Side-chain changes in a minibinder against a DUF433 protein

The target is a bacterial DUF433 domain-containing protein.

Target sequence: MTLHERIVRDPVICGGQPTFRGTRVLLRTVLGYLAHGERTETLLSDFPTLTEDDVRAAIAFAAASAAEDLPAPPPAPKDLKVA

Starting binder sequence: MSLMERIEERIREKFREERPKTAQEAKDIMIEAAEEVIEELEEYYNPYELDFARDFVEYLKQPKNPKHAGIILRGHNPGGAEIAAIVDSLN

In silico complex, binder last:
Amino acid sequence: MTLHERIVRDPVICGGQPTFRGTRVLLRTVLGYLAHGERTETLLSDFPTLTEDDVRAAIAFAAASAAEDLPAPPPAPKDLKVA
Amino acid sequence: MSLMERIEERIREKFREERPKTAQEAKDIMIEAAEEVIEELEEYYNPYELDFARDFVEYLKQPKNPKHAGIILRGHNPGGAEIAAIVDSLN
């Protein structure tokens, strides 16, 4: 599973907001921890359903968003068809 | 009004009344406010909104560092930034 496949939008989980696949943990919360200078170990202790690859996926997502000159995550999949 | 917005209103009311002096007190008040509002309003909101609010309570209870409550609120509801800033300012 590639890093970008770890971040999903499921309409019945957190209102379709970006979460980590198989969890109810919001991408935005993880990015918030990182922005406050928290270590990965603290993040994984606070959210034990996550793995190091999920944290790397969060960073990769943010890097991809920065490349598109957009600070926010991409729109919900139901409004956009991605092949 | 969303259930999380109701919870934010209750947190603001309790902060004005109880005036928390530490991040731990603020976190405890946030949990109390959320649990009260969910119990009071559970018949009026759909299961997905209820689950979202219950996630908030669960995530507030996970961290050992009470100052993380502000980060969790910002992530869970961006409209809570003012409340989160208060928590950030406490010891």
């Amino acid at each position: 599973m590639t890093l970008h496949e770890r971040i999903v939008r499921d309409p019945v989980i957190c209102g379709g907001q970006p979460t980590f696949r198989g969890t109810r943990v919001l991408l935005r919360t993880v990015l918030g921890y990182l922005a406050h200078g928290e270590r990965t170990e603290t993040l994984l202790s606070d959210f034990p359903t996550l793995t190091e690859d999920d944290v790397r996926a969060a960073i990769a997502f943010a890097a991809a968003s920065a490349a598109e000159d957009l600070p926010a995550p991409p729109p919900a999949p139901k409004d956009l068809k991605v092949a | 009004m969303s259930l999380m917005e109701r919870i934010e209103e209750r947190i603001r009311e309790k902060f004005r009344e109880e005036r928390p002096k530490t991040a731990q007190e603020a976190k405890d008040i946030m949990i109390e406010a959320a649990e009260e509002v969910i119990e009071e309003l559970e018949e009026y909101y759909n299961p997905y909104e209820l689950d979202f609010a219950r996630d908030f309570v669960e995530y507030l209870k996970q961290p050992k560092n009470p100052k993380h409550a502000g980060i969790i609120l910002r992530g869970h509801n961006p409209g809570g930034a003012e409340i989160a800033a208060i928590v950030d300012s406490l010891n």

All structures and binding outcomes described here are predicted by computation, and none has been measured.

1. Against the starting sequence, which serves as the first working design, D55Q+I71F is predicted to bind far worse. Before the changes, D55 on the binder's third helix lies against target R24 and forms a salt bridge with it, while I71 on the fourth helix nestles against target G32, Y33 and H36. Afterwards the binder cannot be placed reliably on the target. Glutamine removes a negative charge and phenylalanine adds bulk beside a target helix, so either could be responsible. Neither is kept.

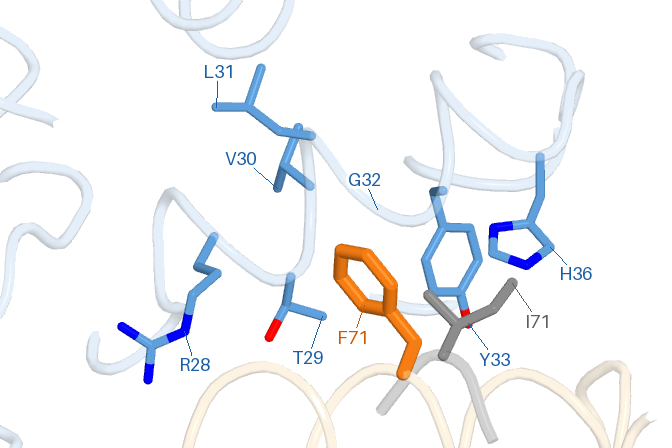
Binder change I71F, overlaid on the earlier pose near target G32, Y33 and H36, with the old side chain gray, the new one orange and target residues blue. The close-ups each come from a single predicted structure, whose polar contacts are dashed; only those that persist from model to model count as bonds in the text.

2. The predicted affinity conferred by D55N falls far below that of the working design, and again no dependable bound arrangement emerges. Asparagine is nearly the size and shape of aspartate and can still form hydrogen bonds, but it offers no charge to pair with target R24. So large an effect from so conservative a change suggests that the salt bridge anchors the interface. D55 stays.

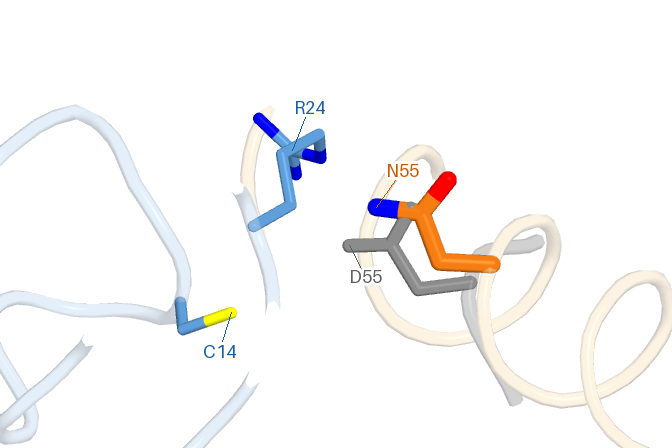
Binder change D55N, overlaid on the earlier pose, with target C14 and R24.

3. For the F52L+I71T variant, binding to the target is predicted to be much weaker, and the binder's placement becomes uncertain. In the working design, F52 on the third helix rests on target C14 and L26. Leucine gives up that broad aromatic face, while threonine puts a smaller, more polar group where binder I71 meets target G32, Y33 and H36. Loss of nonpolar contact is a plausible cause, though the share of each change is unknown. Both are dropped.

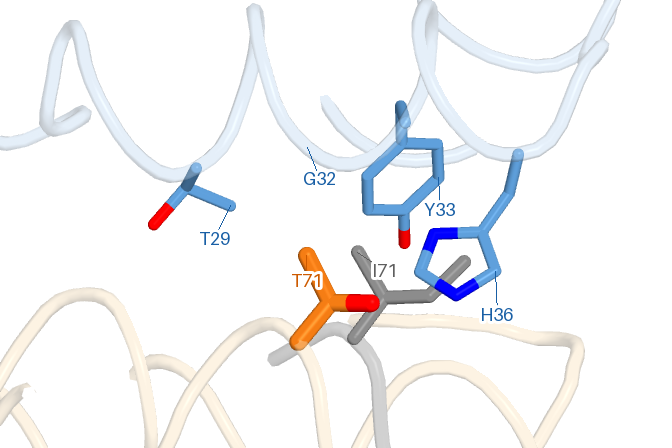
Binder change I71T, with target T29, G32, Y33 and H36.

4. Compared with the working design, D55S+H76N is computed to bind far worse, with no trustworthy model of the complex. Serine cannot reproduce the salt bridge to target R24, and asparagine removes the ring that H76, on the binder's fourth helix, lays against target L26. Given the result for D55N, the missing charge could be explanation enough, so little is learned about position 76. The working design is unchanged.

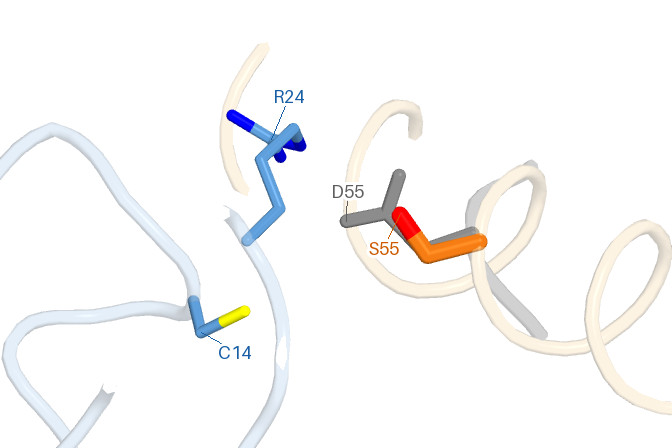
Binder change D55S, overlaid on the earlier pose, with target C14 and R24.

5. The predicted affinity conferred by A84E exceeds that of the working design. A84, on the binder's fifth helix, makes no lasting contact with the target, whereas the longer glutamate reaches target H36 and forms a hydrogen bond. Binder D88, one helical turn along, also gains a hydrogen bond to that histidine, while binder Y59 loses contact with target V25. Carboxylates are good partners for a histidine's ring NH, and the benefit may come from drawing another helix into the interface. A84E enters the working design.

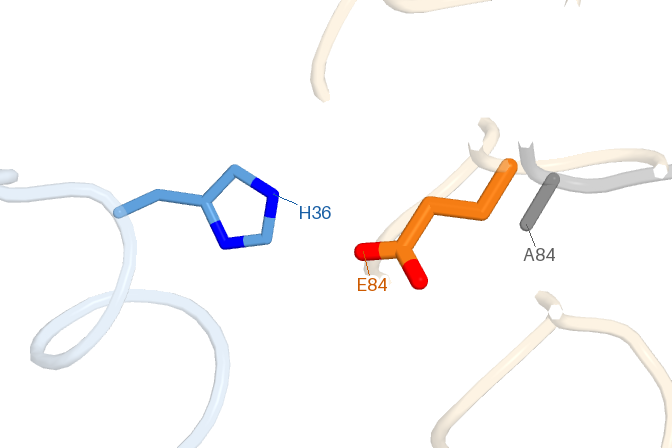
Binder change A84E, with target H36.

6. For the E84I variant, the interface is predicted to be far weaker. Isoleucine cannot form the hydrogen bond that glutamate makes to target H36, and the binder no longer takes up a well-defined position. Alanine also lacks that bond yet allows a defined complex, so the lost bond is probably only part of the explanation. A nonpolar side chain that branches close to the backbone may fit this site poorly. E84 is retained.

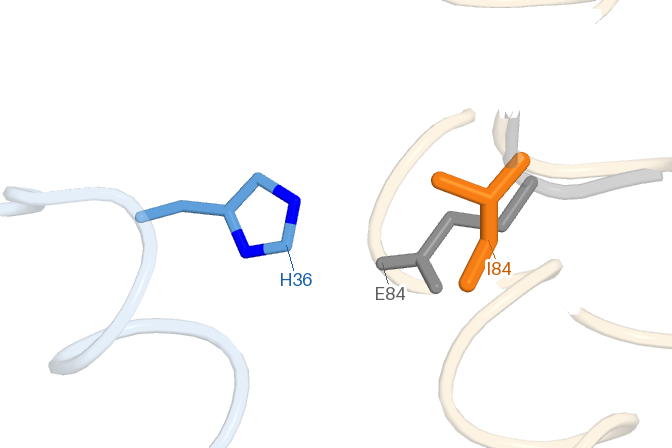
Binder change E84I, overlaid on the earlier pose, with target H36.

7. Set against the working design, I71M is expected to bind worse. Methionine still touches target Y33 and H36 but loses the contact that isoleucine makes with target G32. A glycine leaves a shallow hollow on a helix surface, and compact, branched isoleucine seems to fill this one better than a flexible, unbranched chain does. Since both residues are nonpolar, the comparison points to shape. I71 stays.

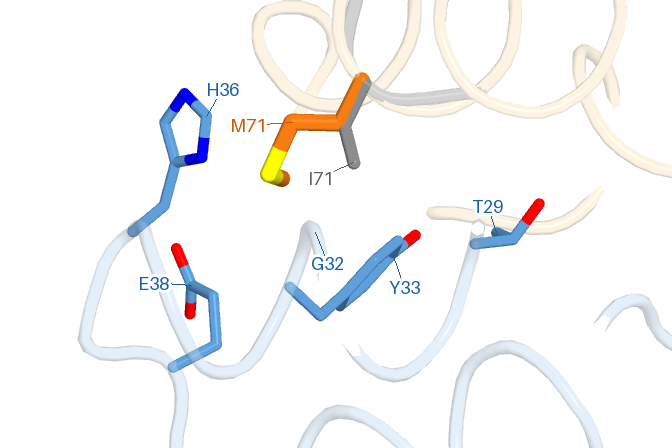
Binder change I71M, with target T29, G32, Y33, H36 and E38.

8. The computed affinity conferred by I72Y+E84D trails that of the working design. On the binder's fourth helix, I72 leans on target F47; tyrosine instead lies against target T29 and Y33 and hydrogen-bonds to the latter. Aspartate at binder position 84 preserves the bond to target H36. Elsewhere, binder D51 gains a salt bridge to target R24, and binder I71 and D88 pick up contacts with target T29 and H36, respectively. Added contacts thus need not improve a design. Leaving target F47 or shortening the acidic side chain may outweigh them, but the two effects cannot be separated. Neither change is kept.

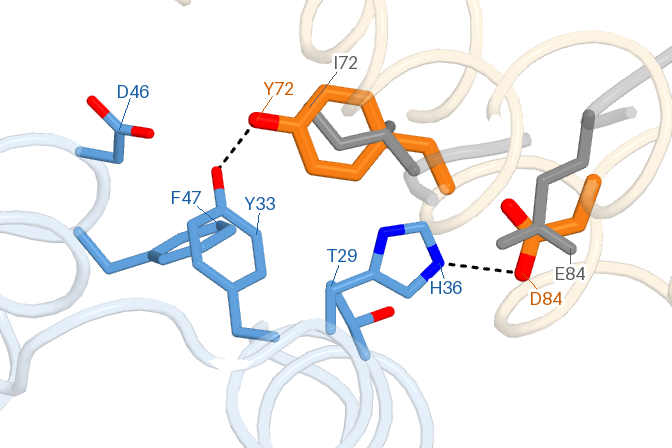
Binder changes I72Y+E84D, with target T29, Y33, H36, D46 and F47.

9. For the P63I variant, binding to the target is predicted to be far stronger. P63, in the loop between the binder's third and fourth helices, only grazes target D46, whereas isoleucine settles against it. Its neighbours engage too: binder Q62 hydrogen-bonds to the backbone of target D46, and binder K64 bonds to the backbone of target S45 and, through its own backbone, to target D46. Proline restricts the conformation of a chain, so replacing it probably lets the loop fit this stretch of the target more closely. P63I is carried forward.

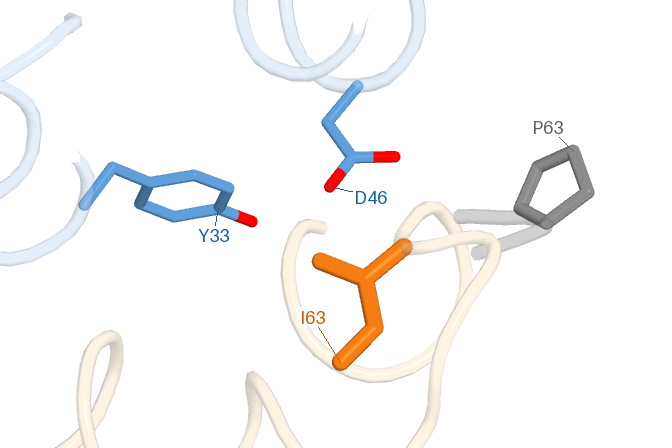
Binder change P63I, with the earlier binder overlaid on the new pose near target Y33 and D46.

10. Relative to the working design, P47V is predicted to bind about equally well. Position 47 lies early in the binder's third helix, and neither proline nor valine makes a persistent contact with the target. Unlike the loop proline at position 63, this one appears to have little bearing on the fit. The change is not adopted.

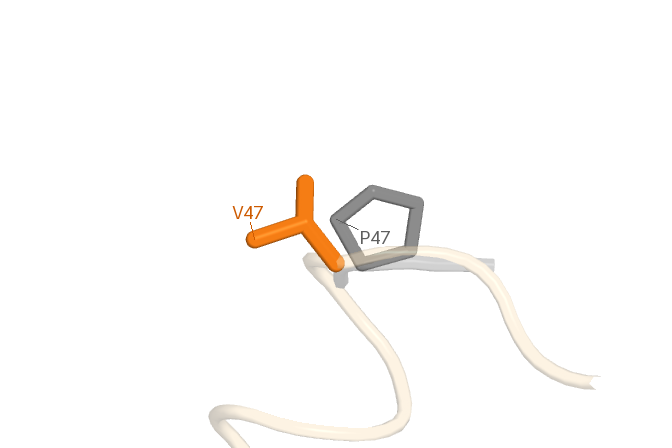
Binder change P47V, with no target residue near enough to be drawn.

11. The modelled affinity conferred by F52Y+H76Y is lower than that of the working design. Binder Y52 keeps the contact with target C14 and adds a hydrogen bond to target R28, but no longer touches target L26. Binder Y76 rests on target L26, as the histidine does. Binder Y59, meanwhile, loses its hydrogen bond to the backbone of target R24. The larger side chains may disturb the fit around target L26 by more than the new bond repays, although neither can be blamed alone. F52 and H76 remain.

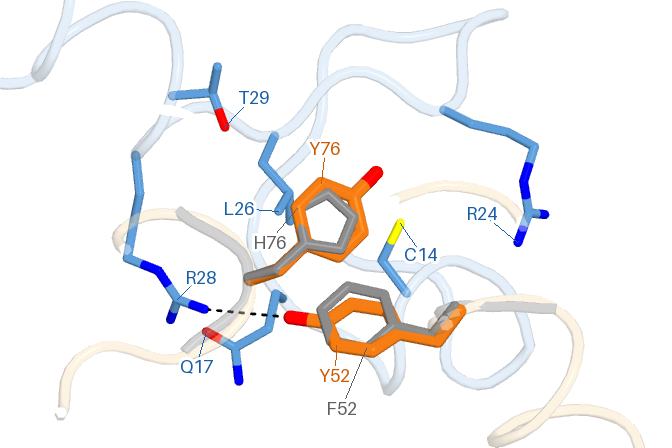
Binder changes F52Y+H76Y, with target C14, R24, L26 and R28.

12. For the Y59I+G75A variant, the interface is predicted to hold about as well as that of the working design. Isoleucine at position 59, on the third helix, still meets target F47 but cannot make tyrosine's hydrogen bond to the backbone of target R24. Alanine at position 75, on the fourth helix, keeps glycine's backbone bond to target R28 and adds packing against target R28 and T29. Binder H68 trades its bond to target D46 for one to target Y33, binder K64 gains a bond to target S45, and binder I72 and P78 lose touch with target F47 and R28, respectively. Gains and losses may roughly cancel, and the pair is not taken up.

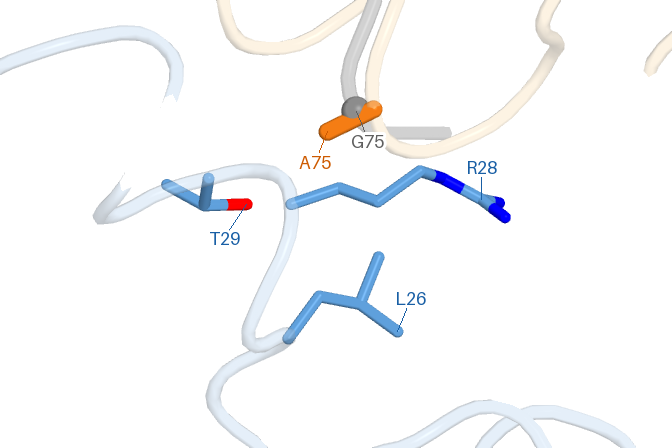
Binder change G75A, with target L26, R28 and T29.

13. Against the working design, E43G is roughly equivalent in predicted binding. The position belongs to the binder's second helix and has no regular contact with the target as either glutamate or glycine. Glycine generally makes a helix less stable, but any such cost is not apparent in this outcome. E43 is left in place.

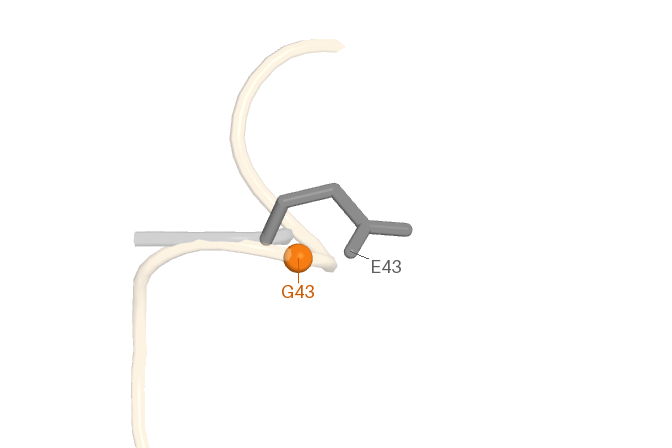
Binder change E43G, with no target residue within drawing range.

14. The predicted affinity conferred by K64S+I72S lags far behind that of the working design. In the binder's loop, serine at position 64 loses lysine's bond to the backbone of target S45, but keeps the backbone bond to target D46 and adds another hydrogen bond to that residue. Serine at position 72 gives up isoleucine's contact with target F47 and finds no replacement. Both variants that replace I72 fare worse, which suggests that a nonpolar side chain matters there, though each carries a second change. Both serines are discarded.

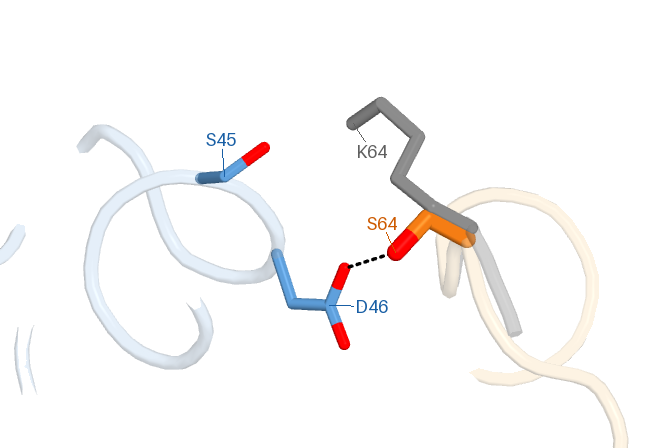
Binder change K64S, with target S45 and D46.

15. For the L60A+G80A variant, the interface is predicted to bind better. L60 lies on the binder's third helix and G80 in the loop before the fifth, and neither position is in steady contact with the target before or after. The only difference in contacts is that binder K64 loses its hydrogen bonds to target S45 and D46, which does not explain the gain. An adjustment in the binder's own packing or loop flexibility is possible, but neither alanine is tested alone. Both join the working design.

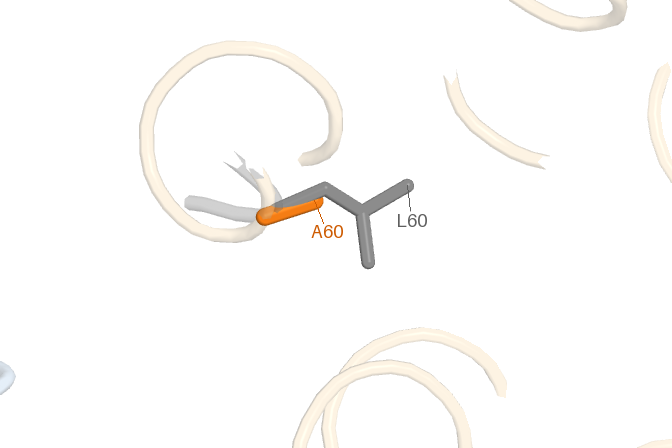
Binder change L60A, with no target residue close enough to appear.

16. Compared with the working design, E84Q is expected to bind much the same. Glutamine only brushes target H36, where glutamate forms a hydrogen bond. Binder D88 gains packing against that histidine, and binder Y59 loses its bond to the backbone of target R24. The charge and hydrogen bond at position 84 therefore appear dispensable at this stage, perhaps because D88 still engages the target. E84 is kept.

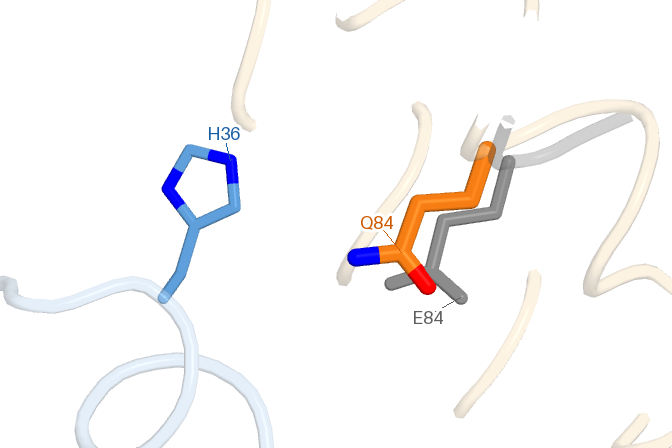
Binder change E84Q, with target H36.

17. The computed affinity conferred by N65G+E84D falls short of that of the working design. N65, in the binder's loop before the fourth helix, makes a glancing contact with target E38 that glycine lacks. Aspartate at position 84 still hydrogen-bonds to target H36, but binder D88 no longer does. A more flexible loop or a less favorable arrangement around the histidine could account for the decline. E84D appears in two unfavorable pairs but never alone, so its part is uncertain. Neither change is retained.

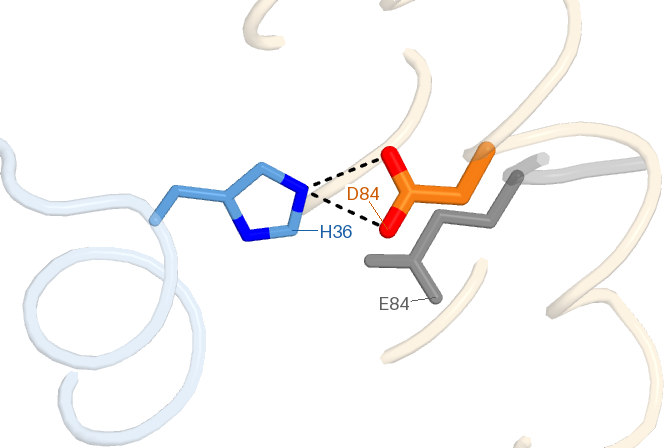
Binder change E84D, with target H36.

18. For the E84Y variant, predicted binding differs little from that of the working design. Tyrosine replaces the hydrogen bond to target H36 with only a light touch. Together with E84Q, this suggests that the position now tolerates quite different side chains with polar ends. The large loss with isoleucine arises in an earlier design, so it may reflect either that residue's shape and chemistry or a greater reliance on this site before P63I and L60A+G80A. E84 stays.

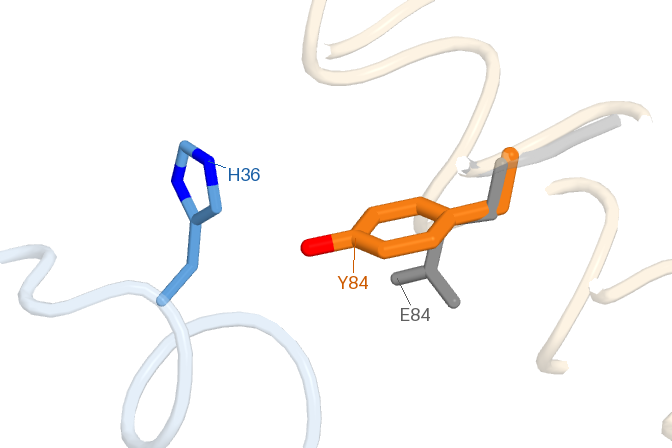
Binder change E84Y, with target H36.

The best design overall is variant 15, which carries L60A+P63I+G80A+A84E. It is predicted to bind far better than the starting design, and its interface is modelled with confidence.

Final binder sequence: MSLMERIEERIREKFREERPKTAQEAKDIMIEAAEEVIEELEEYYNPYELDFARDFVEYAKQIKNPKHAGIILRGHNPGAAEIEAIVDSLN

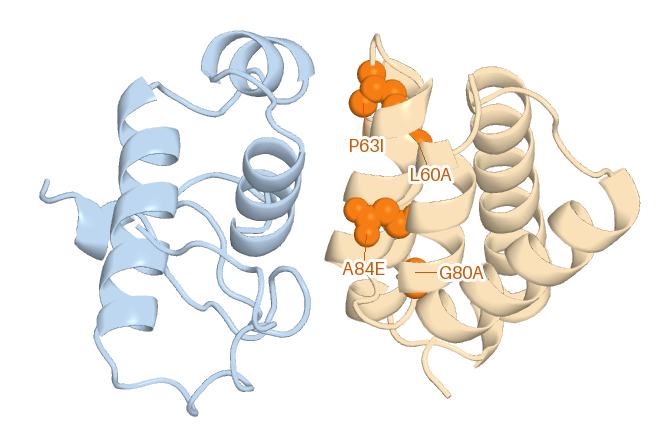
The whole final complex, with the target pale blue, the binder pale orange and the side chains that differ from the start shown as orange spheres.

The predictions favor a binder that combines a charge pair with closely fitted nonpolar contacts. The clearest preferences are a negative charge at binder position 55, where aspartate faces target R24, and a branched nonpolar side chain at position 71, where isoleucine covers target G32, Y33 and H36. Paired changes give more tentative support to binder F52 against target C14 and L26, binder H76 against target L26, and binder I72 against target F47. Binder Y48, H68 and P78 also line the interface but are untested, while binder Y59 and G75 tolerate joint replacement by isoleucine and alanine.

Around this core, the predictions prefer isoleucine to proline at binder position 63, beside target D46. They prefer glutamate to alanine at position 84, beside target H36, with glutamine or tyrosine serving about as well in the final design. They also favor alanines at binder positions 60 and 80, taken together, for reasons the contacts do not reveal. They argue against neutralizing binder D55, against methionine at position 71 and isoleucine at position 84, and, less certainly, against exchanging the fitted nonpolar side chains for smaller or more polar ones, even when new hydrogen bonds appear.